The target was a DUF4399 domain-containing protein from Pseudomonas.

Target sequence: MRSLRWCLLIWLALSAAALSAPRPTYCVLALSELTDGQALRANNGSFSVGVQIQPPLQATHRLRLLLDGQPYGPASETTRLHLLNIDRGEHSLAVQVLAADEVIQQSPTLRFTVLRVRKR

Starting antibody Fv, numbered sequentially along each chain: VH: QVQLVQSGAEVKKPGASVKVSCKAFGYTFTDSSMHWVRQAPGQGLEWVGWIDPDSGEPRYAQKFQGRVTMTRDTSISTAYMELSRLRSDDTAVYYCARKISGDKRRFDSWGQGTMVTVSS VL: DIQMTQSPSSVSASVGDRVTIACQASQYIQNYLNWYQQRPGKAPQLLIYAASKLQSGVPSRFSGSGSGTDFTLTINSLQPEDFATYYCQQSFILPRTFGGGTKLEIK

In silico complex, binder last:
Amino acid sequence: MRSLRWCLLIWLALSAAALSAPRPTYCVLALSELTDGQALRANNGSFSVGVQIQPPLQATHRLRLLLDGQPYGPASETTRLHLLNIDRGEHSLAVQVLAADEVIQQSPTLRFTVLRVRKR
Amino acid sequence: QVQLVQSGAEVKKPGASVKVSCKAFGYTFTDSSMHWVRQAPGQGLEWVGWIDPDSGEPRYAQKFQGRVTMTRDTSISTAYMELSRLRSDDTAVYYCARKISGDKRRFDSWGQGTMVTVSS
Amino acid sequence: DIQMTQSPSSVSASVGDRVTIACQASQYIQNYLNWYQQRPGKAPQLLIYAASKLQSGVPSRFSGSGSGTDFTLTINSLQPEDFATYYCQQSFILPRTFGGGTKLEIK
């Protein structure tokens, strides 16, 4: 409800200010359930992230993670994406919107750290 | 054998419109996106836009936004590019190019090109 | 939009020479970089995709390298049929963008 209202205001402002300029397909596209600079101790480096997207993802579009600048995992119809066995250390993560295998939009990039497991 | 066959050369006056066709052979038309690229005489390659033939969704380079329309007719495996309000600097060869499915998004097949000349 | 800067704009070389053409992206594109050859009066043809992978039917004297922002196309043992203009193109995100081209002239 509140996200839809803000999305509408952003769309109206862009349309009014730049009649000939393209506007983004999604006025909200961001990773959620992971914050910039987060350090996490995930079992085997495995965890999930959410995607905030407004308006809702179109049926012909897909989401794909970009881990350390590289496509990661399959293109997905859902807004919950999974990472498996991510190495210890610093990483970057973004999500891309795909239309017919073309990237049409990309979220801001988050940085995070997977913590070392102490060996006994 | 993948083949893209384009419509013939066009001579137009400033302010007119042109519609170039690109008929696809040798593959399932809706499985691969179609791109349009132009080349002015003696100049480099310039991306004009793209269409997903399955959904009909297009994307255009900002320079052409508001003047270009990309459509397709799936029953005859044909993509179209229409450019309106033609100017002399729109004189170019216009190519269609197929993007093969999958990662790395290469243009593996090109039409023969359609010369569009805009002169008074 | 990602700007692609290609150098040199032209090069003259002899048959049998090794030629290297550079392409630089204005931002990180991983290996989403393609190389095309265009002979005079013809449509472009794909040579290299994914920065380094040779398209089917392309002679092995062509090779590509690089990742991130800096890429090269190398032609070993230049042949007379290699007289053409070469373009790099990023395929990382729409809009697709091309380098300005490198015209290869055979001495």

All structures and effects on binding described here were computed by a predictive model, and none was measured.

The first variant, light F92K, was predicted to bind far more weakly than the starting antibody. Light Phe92, in CDR-L3, had only grazed target Leu66, Gln96, Val103 and Gln106, yet with lysine there the complex could not be modelled reliably. A charged group probably sat poorly beside this partly hydrophobic surface. The starting antibody remained the parent sequence.

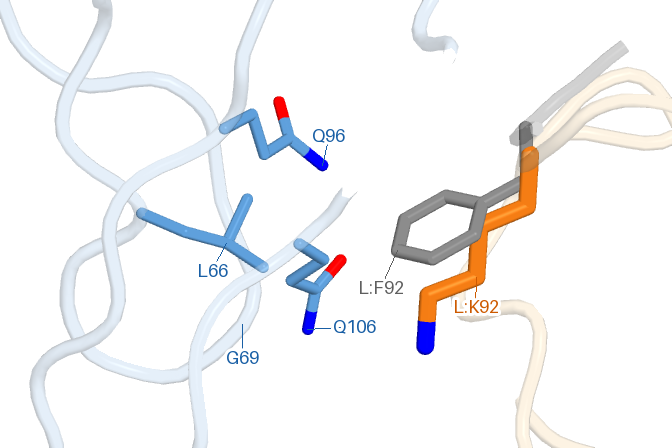
Light F92K near target Leu66, Gln96 and Gln106, with the old side chain in gray, the new one in orange and target residues in blue. In every panel, a dashed line is a polar contact in that particular model; a bond that most other predictions lack is treated as absent in the text.

With light R96H, in the same loop, predicted affinity was lower. The arginine had formed a salt bridge with target Glu102, and the variant had no well-defined binding mode. Histidine is shorter and mostly uncharged at neutral pH, so it was probably a poor partner for the carboxylate. Light Arg96 stayed.

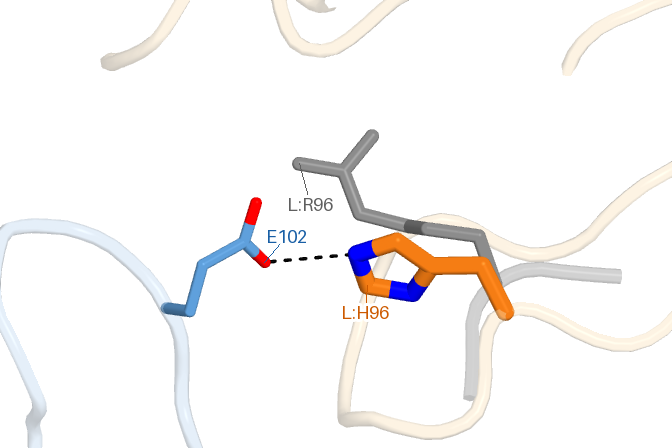
Light R96H beside target Glu102.

Heavy E57I in CDR-H2, paired with heavy S101N in CDR-H3, made the modelled interaction much weaker. Heavy Glu57 had rested against target His61 and hydrogen-bonded to it, while heavy Ser101 had only brushed target Asp101. Isoleucine cannot make that hydrogen bond, but with two substitutions and no dependable structure, the cause could not be assigned. The pair was set aside.

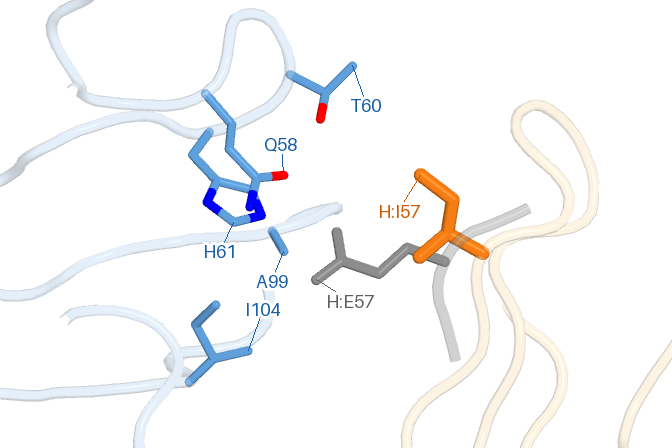
Heavy E57I with target Gln58, Thr60, His61, Ala99 and Ile104.

Light I93Y was predicted to diminish binding sharply. The CDR-L3 isoleucine had made a hydrophobic contact with Val103, on a target strand, and with tyrosine the antibody's placement became uncertain. The large ring and its hydroxyl may not have fitted a site that suited a compact aliphatic group. The parent sequence was unchanged.

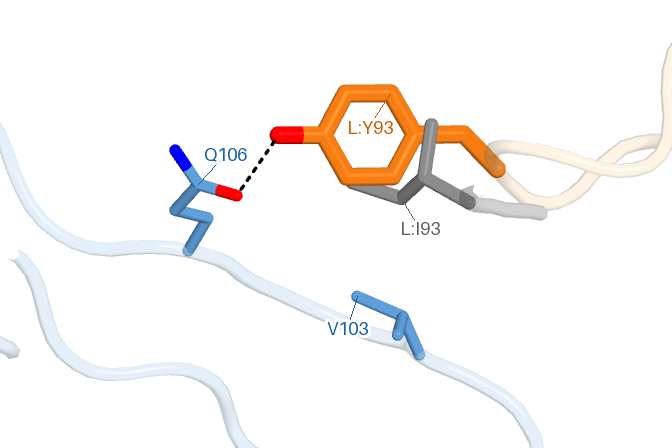
Light I93Y next to target Val103 and Gln106.

Combining heavy M34I with heavy S101N gave a variant predicted to bind more tightly. Heavy position 34, in CDR-H1, had no consistent contact with the target as either residue, and heavy Asn101 lightly touched target Ala100 as well as Asp101. Nearby, heavy Lys99 switched its salt bridge from target Asp101 to Glu102, and heavy Ser55 lost its contact with target Thr60. A small adjustment of the heavy-chain loops could explain the gain, though neither substitution could be credited alone. Both entered the parent sequence.

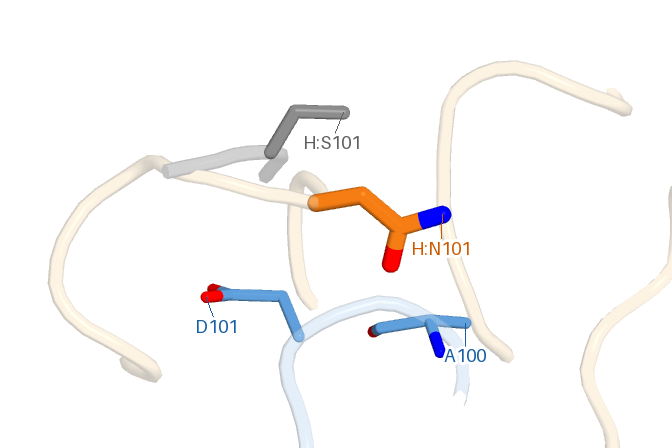
Heavy S101N alongside target Ala100 and Asp101.

On that background, light L94W was predicted to bind far worse. The CDR-L3 leucine had lain against target Glu102 while its main chain hydrogen-bonded to that of target Val103. The tryptophan variant yielded no trustworthy arrangement. Backbone pairing needs a close approach, which a bulky indole may have prevented. Leucine was retained.

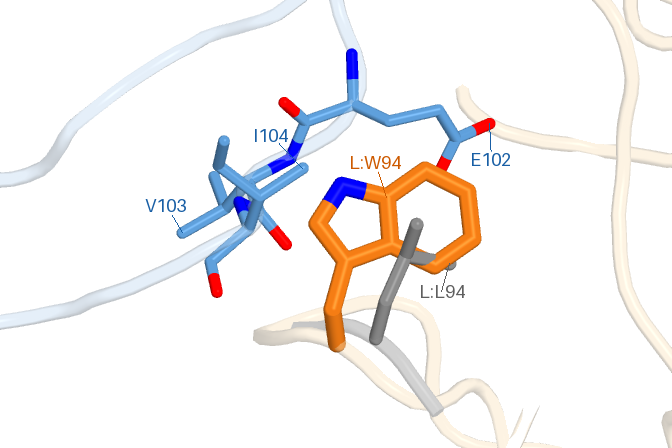
Light L94W, superposed on the parent's pose, with target Glu102, Val103 and Ile104.

Heavy E57I, now made as a single substitution, lowered predicted affinity. The hydrogen bond and packing with target His61 disappeared, leaving the isoleucine only a glancing contact with target Gln58. Heavy Arg59 gained a hydrogen bond to the backbone of target Ile104, which apparently did not compensate. This suggested that the target histidine was better served by a polar partner, and the glutamate was kept.

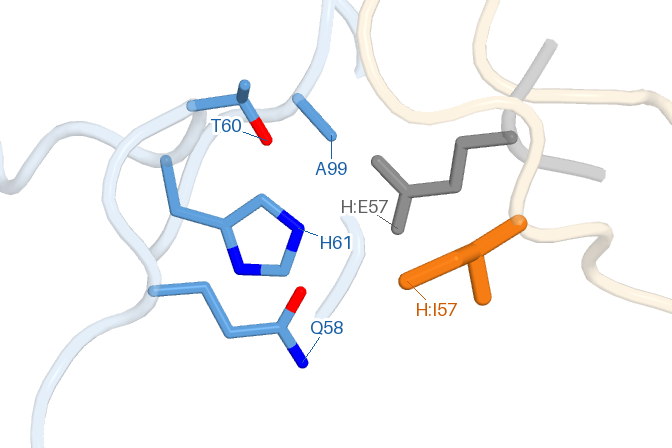
Heavy E57I among target Gln58, Thr60, His61 and Ala99.

The modelled interaction got stronger with heavy P53A, in CDR-H2. Neither proline nor alanine made a persistent contact with the target, but heavy Lys99 recovered its salt bridge to target Asp101 while keeping the one to Glu102. Removing the proline's constraint on the backbone may have let the neighbouring loops settle differently, an indirect effect that the contacts could not establish. Heavy Ala53 was carried forward.

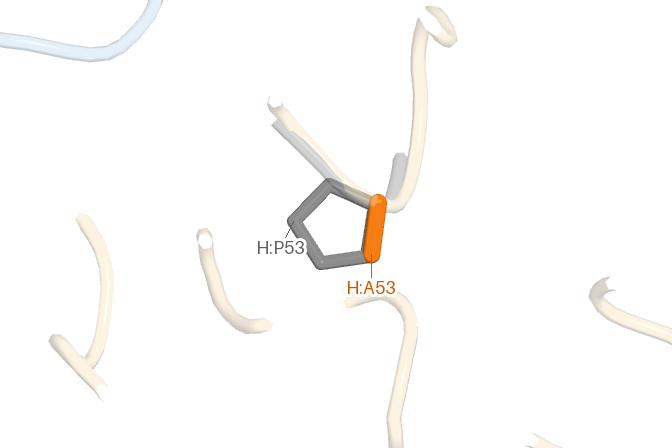
Heavy P53A, with no target residue near enough to be drawn.

Predicted affinity was much lower for the variant carrying heavy R106K and light F92L. Heavy position 106, in CDR-H3, had no stable contact with the target before or after. Light Phe92 by now leaned on target Leu66, whereas leucine only skimmed target Val103, and light Tyr28 also lost its contact with target Gly69. Together with light F92K, this hinted that the aromatic ring helped seat the light chain, although an indirect cost of the heavy substitution could not be excluded. Neither was adopted.

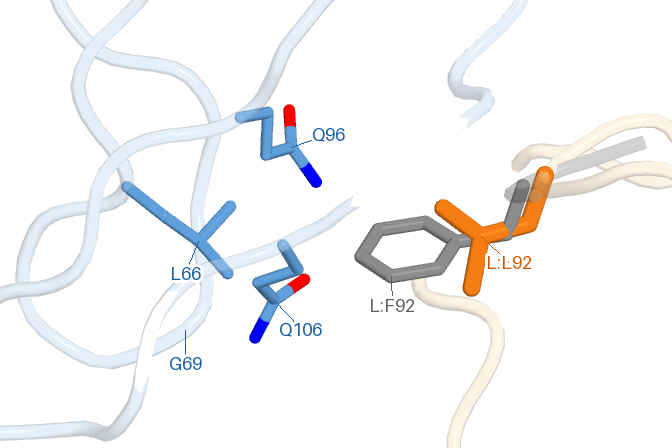
Light F92L facing target Leu66, Gly69, Gln96 and Gln106.

Heavy S33F with heavy R59Q was predicted to diminish binding greatly. Heavy Ser33, in CDR-H1, had been just within reach of target Ala100, and heavy Arg59, in CDR-H2, had hydrogen-bonded to target Thr25 and lain against Ile104. No convincing complex emerged for the variant. Phenylalanine may have crowded the target loop, or the shorter glutamine may have fallen short of the arginine's partners. The parent sequence stood.

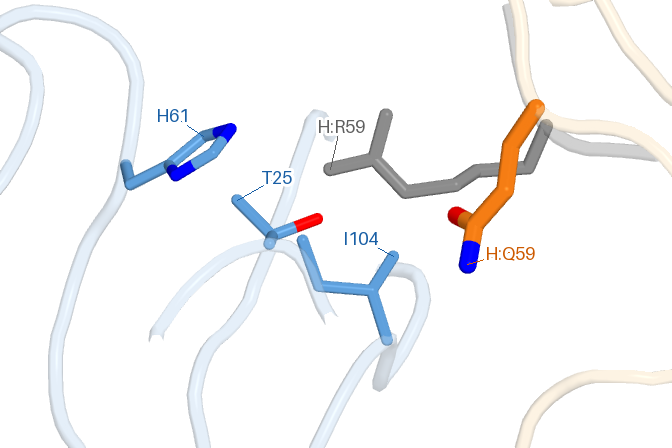
Heavy R59Q, overlaid on the parent's pose, with target Thr25, His61 and Ile104.

When heavy W50K was combined with light I93N, the modelled interaction became far weaker. Heavy Trp50, in CDR-H2, had covered target Ala99 and Glu102, and light Ile93 had met target Val103. The variant's orientation on the target was unresolved. Both substitutions exchanged a largely nonpolar surface for a charged or polar group, so either could have undermined the packing, and both were dropped.

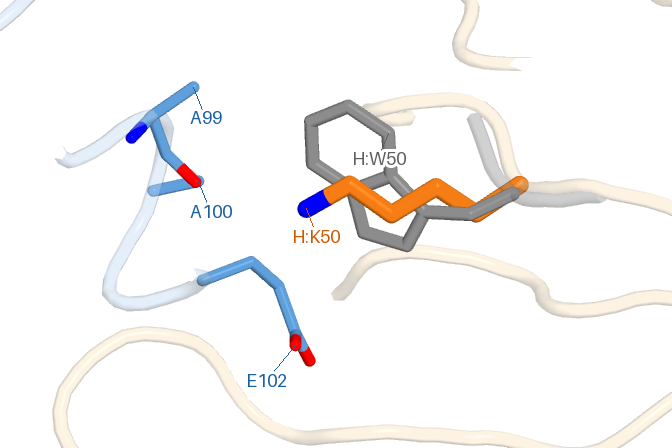
Heavy W50K, placed on the parent's pose, with target Ala99, Ala100 and Glu102.

Light Q30N, in CDR-L1, was predicted to boost binding. In the parent sequence, the glutamine had made only marginal contact with target Gln70 and Pro71. Asparagine, one methylene shorter, hydrogen-bonded to target Gln70 and to the backbone of Gly69. The shorter side chain seemed to position its amide well enough to outweigh a lost contact between light Tyr32 and target Pro71. This variant became the parent sequence.

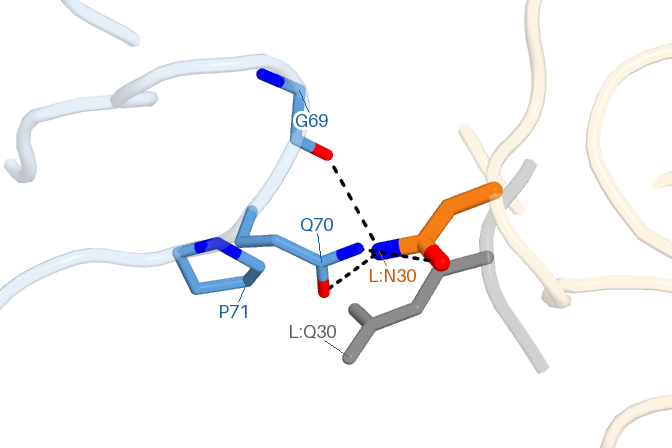
Light Q30N beside target Gly69, Gln70 and Pro71.

A variant with heavy S33T and heavy R59Y was predicted to bind worse. Threonine, like serine, scarcely reached target Ala100. Tyrosine traded the arginine's hydrogen bond to target Thr25 for one to His61 and lay against Ala99 as well as Ile104. Heavy Trp50 also gained packing with target Ala100, and light Phe92 with target Leu66. However, heavy His35 lost its hydrogen bond to target Glu102, and heavy Lys99 its salt bridge to target Asp101. The added packing was apparently worth less than those polar contacts, and the pair was not kept.

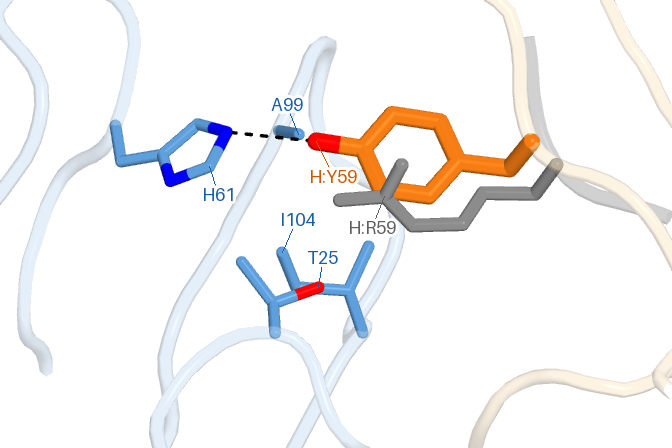
Heavy R59Y with target Thr25, His61, Ala99 and Ile104.

Heavy G102H together with light I93S left predicted affinity far lower. The CDR-H3 histidine preserved the glycine's backbone hydrogen bond to target Asp101 and added packing against Ala100 and Asp101. Light Ile93 had by then reached both Val103 and Gln105 of the target, but serine kept only the valine contact, and light Asn30 lost its hydrogen bond to target Gly69. Looser light-chain packing or the loss of glycine's conformational freedom could have been responsible. Neither substitution was taken forward.

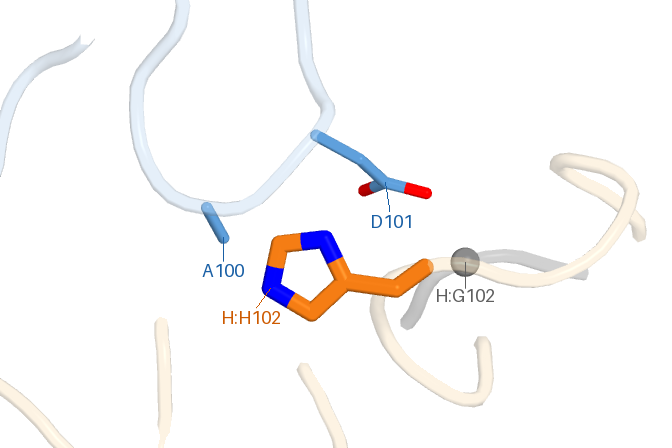
Heavy G102H next to target Ala100 and Asp101.

The best design overall carried heavy M34I, P53A and S101N with light Q30N. Its interface was modelled with confidence, and it was predicted to bind far more tightly than the starting antibody.

Final sequence: VH: QVQLVQSGAEVKKPGASVKVSCKAFGYTFTDSSIHWVRQAPGQGLEWVGWIDADSGEPRYAQKFQGRVTMTRDTSISTAYMELSRLRSDDTAVYYCARKINGDKRRFDSWGQGTMVTVSS VL: DIQMTQSPSSVSASVGDRVTIACQASQYINNYLNWYQQRPGKAPQLLIYAASKLQSGVPSRFSGSGSGTDFTLTINSLQPEDFATYYCQQSFILPRTFGGGTKLEIK

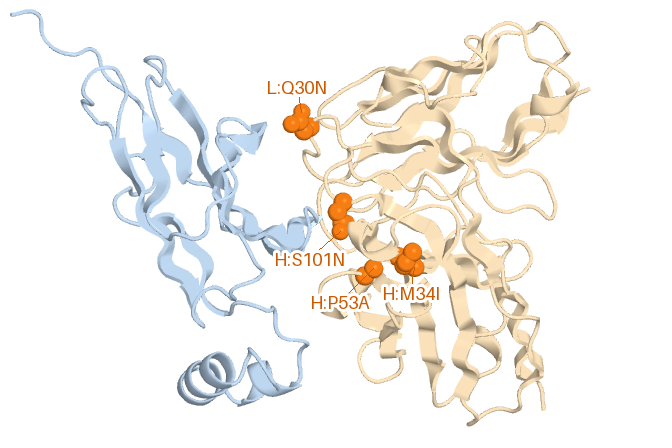
The whole final complex, with the target in pale blue, the antibody in pale orange and the side chains that differ from the start as orange spheres.

Taken together, the predictions favored a binder that met target Asp101 and Glu102 with positive charges and hydrogen bonds. Heavy Lys99 and light Arg96 supplied the salt bridges, supported by heavy His35, heavy Arg105 and the backbone of heavy Gly102. Around them, the preferred designs kept aromatic side chains at heavy 50 and light 92, and medium-sized aliphatic ones at light 93 and 94, where the antibody paired with the target strand at Val103. At the edges, the predictions favored polar groups of suitable reach: glutamate at heavy 57 for target His61, arginine at heavy 59 for target Thr25, and asparagine at light 30 for target Gly69 and Gln70. The preferences at heavy 50, 59 and 102 were less certain, since they rested on paired substitutions.

The predicted gains came from modest changes at the rim or just behind the contacting residues. The predictions argued against putting charge or bulky new rings into the hydrophobic stretch of CDR-L3, and against giving up contacts with the target's acidic pair in exchange for extra packing.